Side-chain changes in a minibinder against a DUF3168 domain-containing protein

The target is a DUF3168 domain-containing protein: MTTPPSAFPDVEKLVVDVLKADPALAGVTVAAQAPAGFDGTQNAVLVNRRGGAWIGDLHVDKPLIEFEVYAPTKTAAHVLANAARRALLATLGKQLGAHVVSDAEEKDGPRWMPDYLYRGANRYLCVIQLSLNVF

The starting binder has 82 residues: DFGKKYPPERRERKLQAAQLMLKLFQQLIAFLRGKNKGKFDPNSPRGKPFLGASPEERKRLLAQYIKNEDYYKREIAALKAQ

Predicted starting complex, target first:
Amino acid sequence: MTTPPSAFPDVEKLVVDVLKADPALAGVTVAAQAPAGFDGTQNAVLVNRRGGAWIGDLHVDKPLIEFEVYAPTKTAAHVLANAARRALLATLGKQLGAHVVSDAEEKDGPRWMPDYLYRGANRYLCVIQLSLNVF
Amino acid sequence: DFGKKYPPERRERKLQAAQLMLKLFQQLIAFLRGKNKGKFDPNSPRGKPFLGASPEERKRLLAQYIKNEDYYKREIAALKAQ
């Protein structure tokens, strides 16, 4: 059994940076937490690490990345959710910062979940698990 | 999981990822063994774990990287056998 690394990557920041750079998400707020004044009506992708663990034999971090995707309409939110989904799945075989993406797996495709905190705002959730090399 | 089969396009991307991972660990191992001087910037993200590391920490890192090298050699072999 191998020793876990002393620290895991700031995967939320790394994913935010990748999504911000994607042309399909131009003009969309991409962040690890809701910005000031957010009420769920904006075009937004909120990125959260929902767990995942270091895999001892692989020296990789396997974060479950959840996207909370908002837009003014359900249809627009679904379009943005698929764009974010495609962008993150496309990282397989590339790098996020210094970390090679050795796997990218869709764990839960875009799922409709109106957000009670924002008056039932149009929200899709998607979960992708990444495998990141950790030095 | 070395037994999992993939569609051809995903298999190819996973093979590319594994080959990149293998190359990176081989470079790190060579650096820690003193065989690859000047090819690895100690101020880069991959070089920073060595800054200030004790001899025992370096030995631990080397052991970890060797296990990773073995893992990706095995993954590459499994992907090529599909």
């Amino acid at each position: 059994m191998t020793t876990p690394p002393s620290a895991f990557p700031d995967v939320e920041k790394l994913v935010v940076d990748v999504l911000k750079a994607d042309p399909a998400l131009a003009g969309v707020t991409v962040a690890a937490q809701a910005p000031a004044g957010f009420d769920g009506t904006q075009n937004a992708v909120l990125v959260n690490r929902r767990g995942g663990a270091w895999i001892g034999d692989l020296h990789v971090d396997k974060p479950l990345i959840e996207f909370e995707v908002y837009a003014p309409t359900k249809t627009a939110a679904h379009v943005l959710a698929n764009a974010a989904r495609r962008a993150l799945l496309a990282t397989l075989g590339k790098q996020l910062g210094a970390h090679v993406v050795s796997d990218a797996e869709e764990k839960d495709g875009p799922r409709w979940m109106p957000d009670y905190l924002y008056r039932g705002a149009n929200r899709y959730l998607c979960v992708i698990q990444l495998s990141l090399n950790v030095f | 999981d070395f037994g999992k089969k993939y569609p051809p396009e995903r298999r190819e991307r996973k093979l590319q990822a594994a080959q990149l991972m293998l190359k990176l660990f081989q470079q790190l191992i060579a650096f820690l063994r003193g065989k690859n001087k000047g090819k690895f910037d100690p101020n880069s993200p991959r070089g920073k774990p060595f800054l200030g590391a004790s001899p025992e920490e370096r030995k631990r890192l080397l052991a970890q990287y060797i296990k990773n090298e073995d893992y990706y050699k095995r993954e590459i072999a499994a992907l090529k056998a599909q």

All structures and binding effects described here are computed, not measured.

The binder's first helix lies across target residues L92, V100, S102 and N133, with salt bridges to D103 at one end and packing against the terminal F135 at the other. Its second helix meets target A98 and F135, and its third reaches L58 and H59. Each step alters the incumbent, the best design so far.

What does L22→R do in the first helix? Predicted binding stays about level, and the start remains the incumbent. Neither side chain makes lasting contact with the target, which probably explains why the added charge matters so little.

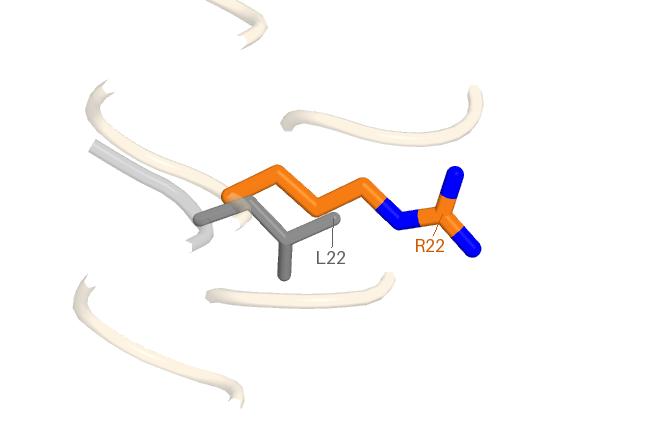
L22→R, with the old side chain gray and the new one orange; target residues, blue in other close-ups, are too distant to appear. In every panel, a dashed line is a polar contact in that particular model; the text goes by what most predictions agree on, which may be fewer bonds.

How does A17→D fare in the same helix? It comes out far behind in the prediction. The alanine rests against target S102, whereas the variant cannot be placed reliably. A carboxylate may be costly to bury in so close a fit.

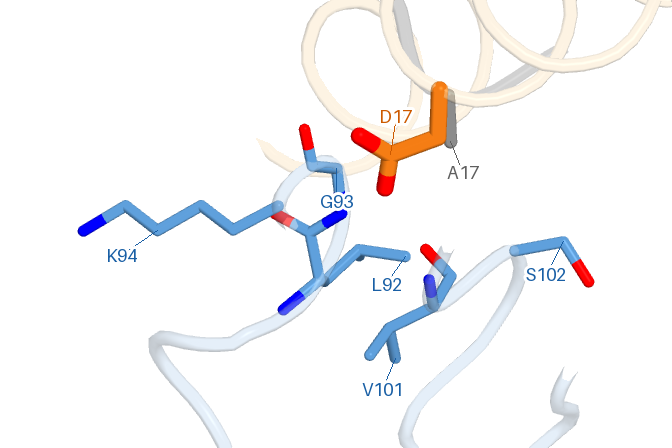
A17→D, laid onto the incumbent's pose near target L92, K94 and S102.

What about the opposite charge, A17→K? This is also a poorer predicted binder, with an uncertain pose. Since both charges lose to alanine, the position seems to need something small, uncharged, or both.

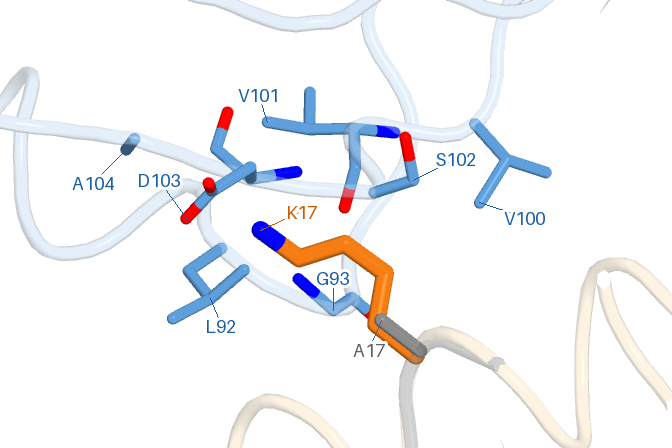
A17→K, laid onto the incumbent's pose near target L92, S102 and D103.

What happens one turn along, with M21→F? The change is predicted to destabilize the complex. Methionine fits against target V100 and N133, and a rigid ring may not suit that space, though the variant gives no dependable pose to check.

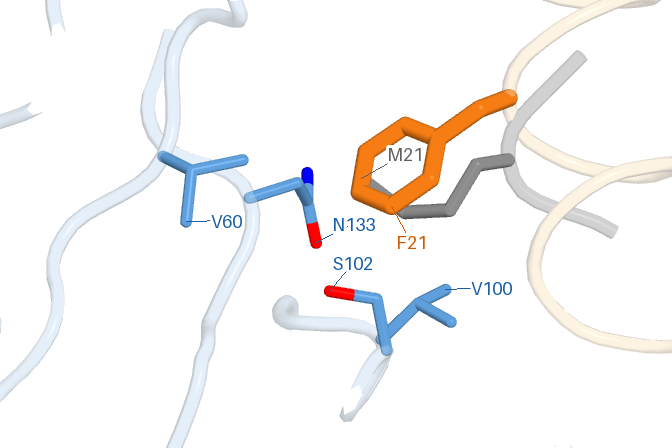
M21→F beside target V60, V100, S102 and N133.

How do K14→Y in the first helix and Y72→T in the third work together? They come out behind in the prediction, with no settled binding arrangement. The lysine lies against target L92 and forms a salt bridge with D103, which tyrosine cannot reproduce. Binder Y72 only grazes the target, but either change could be responsible.

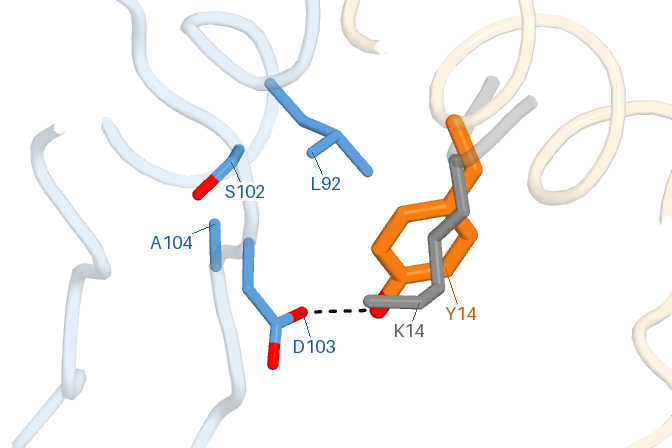
K14→Y beside target L92, S102 and D103.

Does Q64→G in the third helix make a difference? Hardly any, in the prediction. Glutamine's packing against target H59 dwindles to a graze, while binder K67 and N68 pick up contacts with target D57 and L58, perhaps in compensation.

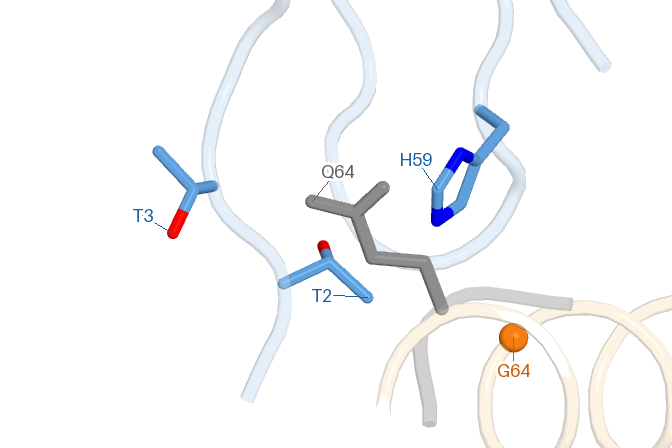
Q64→G near target T2, T3 and H59.

What follows from R10→I, early in the first helix? The predicted complex is about as stable as before. Arginine's salt bridge to target D103 and hydrogen bond to the A104 backbone disappear, and isoleucine merely brushes L92. New polar contacts from the third helix may offset the loss.

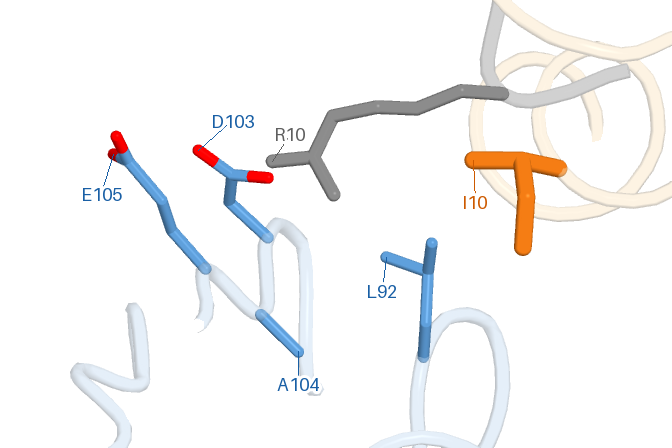
R10→I near target L92, D103 and A104.

And P45→K, in the second helix? It draws level in the prediction. Proline sits against target A98, while lysine finds no consistent partner, suggesting that this contact is dispensable.

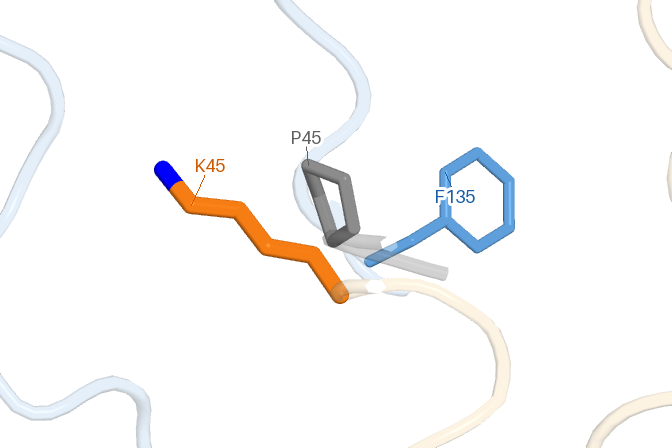
P45→K near target F135, with the incumbent laid onto the new pose.

What if P49→L in the second helix accompanies K67→F in the third? The result is a comparable predicted binder. Position 49 gives up a faint contact with target F135, and the new ring leans on target D57, where lysine had no steady hold.

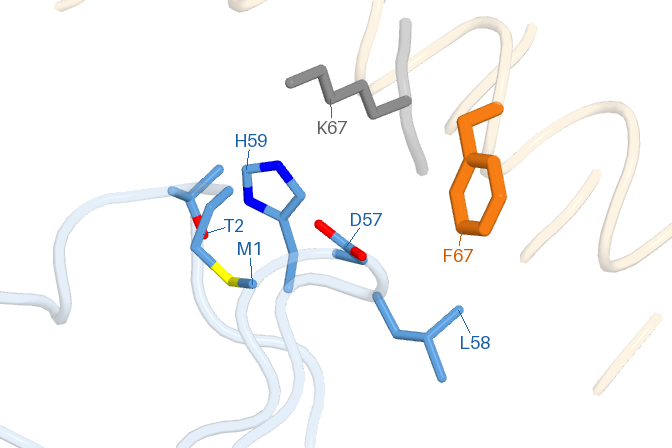
K67→F near target D57, L58 and H59.

Where do L20→R in the first helix and N68→S in the third leave the design? They leave predicted binding much the same, so the start is still the incumbent. Position 20 trades packing against target V100 for hydrogen bonds to Q95 and the G93 backbone. Serine bonds to the target's D57 backbone, where asparagine only skimmed L58 and H59. Polar contacts apparently can stand in for nonpolar ones here.

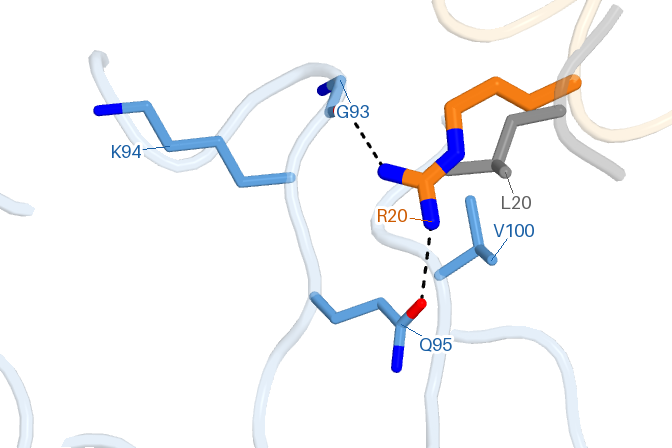
L20→R among target G93, K94, Q95 and V100.

What does one added hydroxyl do, through F25→Y in the first helix? It is predicted to stabilize the complex greatly, and this variant becomes the incumbent. The ring still lies against target F135, and the hydroxyl now hydrogen-bonds to N133. Gaining a polar partner without surrendering aromatic packing is the likely benefit, although contacts also shift along the helix, with binder A17 now meeting target L92 and binder L20 meeting target G93.

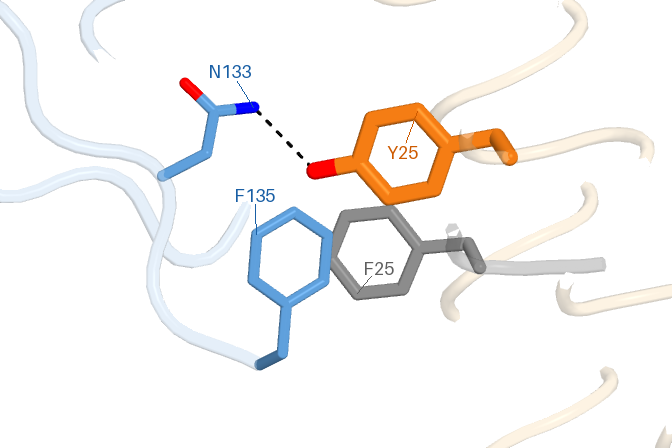
F25→Y beside target N133 and F135.

With Y25 in the binder, how does K67→E fare? It is a poorer predicted binder and is dropped. Lysine sits just within reach of target D57, while glutamate holds no contact. Phenylalanine was tolerated here in an earlier pair, so repulsion from D57 is a likelier cause than loss of the positive charge.

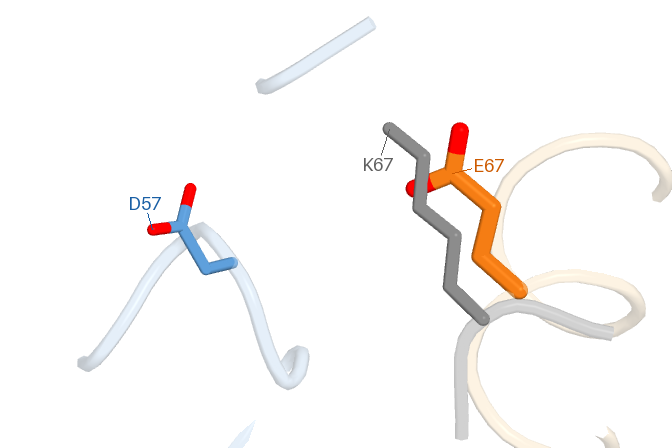
K67→E near target D57.

What comes of two branched side chains, M21→I and P45→V? The pair comes out ahead in the prediction, and both join the incumbent. Isoleucine keeps methionine's contacts with target V100 and N133 and exchanges S102 for F135. Valine replaces proline's packing against target A98 with glancing contacts there and at Q95, V134 and F135. A compact hydrophobic residue may fit position 21 better than a ring does, but neither change can be credited alone.

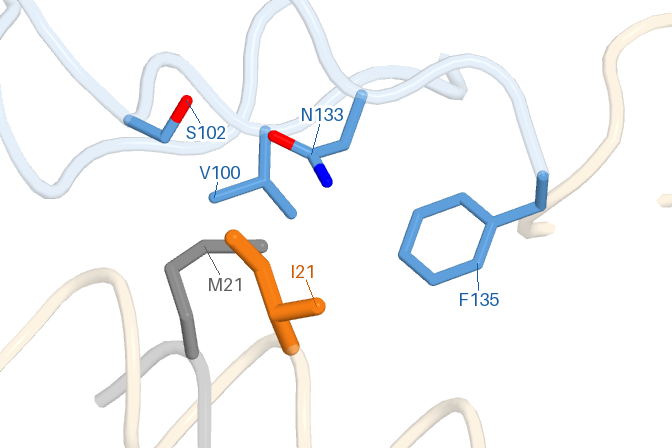
M21→I among target V100, S102, N133 and F135.

How does the second helix take P49→E? The variant is a better predicted binder and becomes the incumbent. Proline has no steady partner and glutamate only brushes target H59, so direct contacts explain little. Elsewhere, binder Y25 gains a hydrogen bond to target H59, and binder S44 one to the target's F135 backbone. The helix may settle differently, though removing proline need not suffice: the pair containing P49→L changed little.

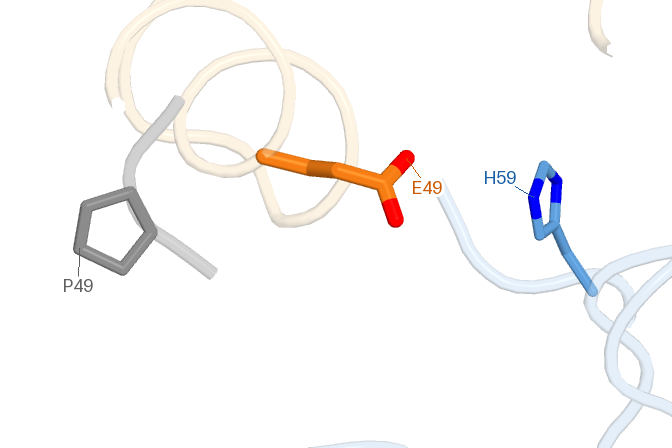
P49→E near target H59, with the previous incumbent laid onto the new pose.

What do the conservative changes K14→R and N68→T bring? Together they are predicted to destabilize the complex, and neither is kept. Arginine preserves the contacts with target L92 and D103 but loses lysine's hydrogen bond to the S102 backbone. Asparagine by now bonds to the target's D57 backbone and rests on L58, both of which threonine scarcely reaches. Either loss could matter.

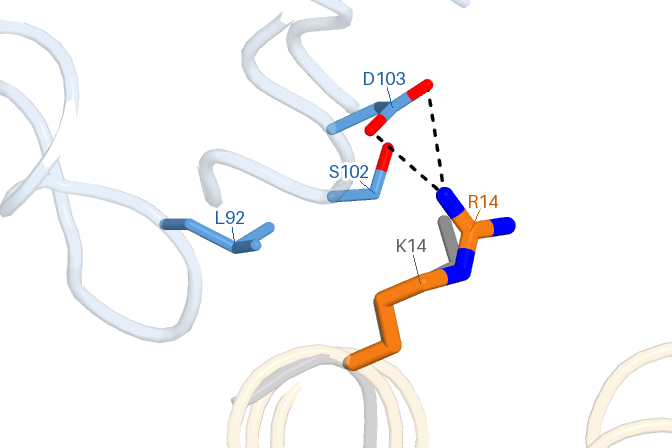
K14→R beside target L92, S102 and D103.

And N68→F with Y72→M, both in the third helix? They come out behind in the prediction. Phenylalanine lies against target D57 and H59 but cannot make asparagine's hydrogen bond, and methionine loses tyrosine's bond to target N133. The new packing seems not to repay these losses, though the two effects cannot be separated.

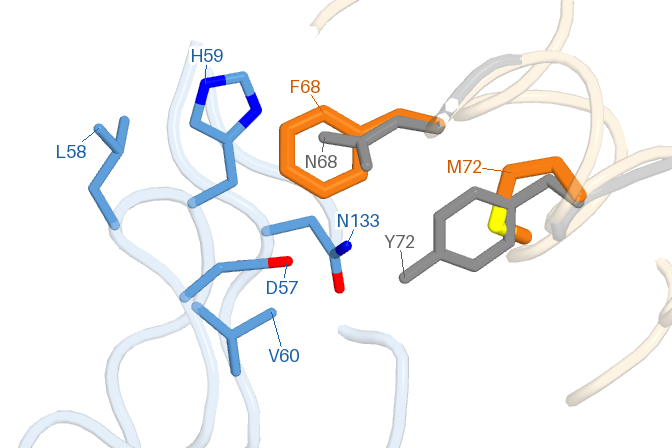
N68→F and Y72→M near target D57, L58, H59 and N133.

The best design overall carries F25→Y, M21→I, P45→V and P49→E, and is a far better predicted binder than the start, with a confidently modelled interface: DFGKKYPPERRERKLQAAQLILKLYQQLIAFLRGKNKGKFDPNSVRGKEFLGASPEERKRLLAQYIKNEDYYKREIAALKAQ

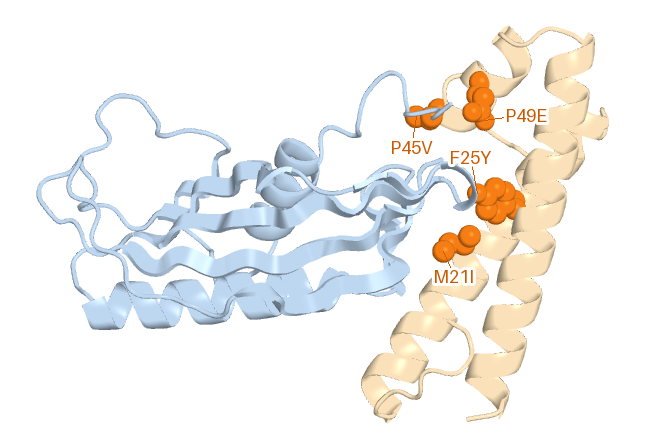
The final complex, with the target pale blue, the binder pale orange and the side chains that differ from the start as orange spheres.

What, then, does this target want from a binder? The predictions favor close packing and hydrogen bonds around its N133, F135 and H59. The clearest preference is for tyrosine at binder position 25, which in the final model lies against target F135 and bonds to H59 and the L58 backbone, while binder Y72 bonds to target N133. They also favor binder I21 and V45, taken as a pair, and E49, with binder residues 44 to 46 holding the target's F135 backbone.

Elsewhere, the predictions favor a small A17 and, on the weaker evidence of paired changes, keeping binder K14 against target S102 and D103, keeping binder Y72, and giving position 68 a side chain that bonds to the target's D57 backbone. Binder positions 10, 20, 22 and 64 look more forgiving, at least in the starting design. The predictions disfavor a charged side chain at 17, phenylalanine at 21, and a negative charge at 67 beside target D57.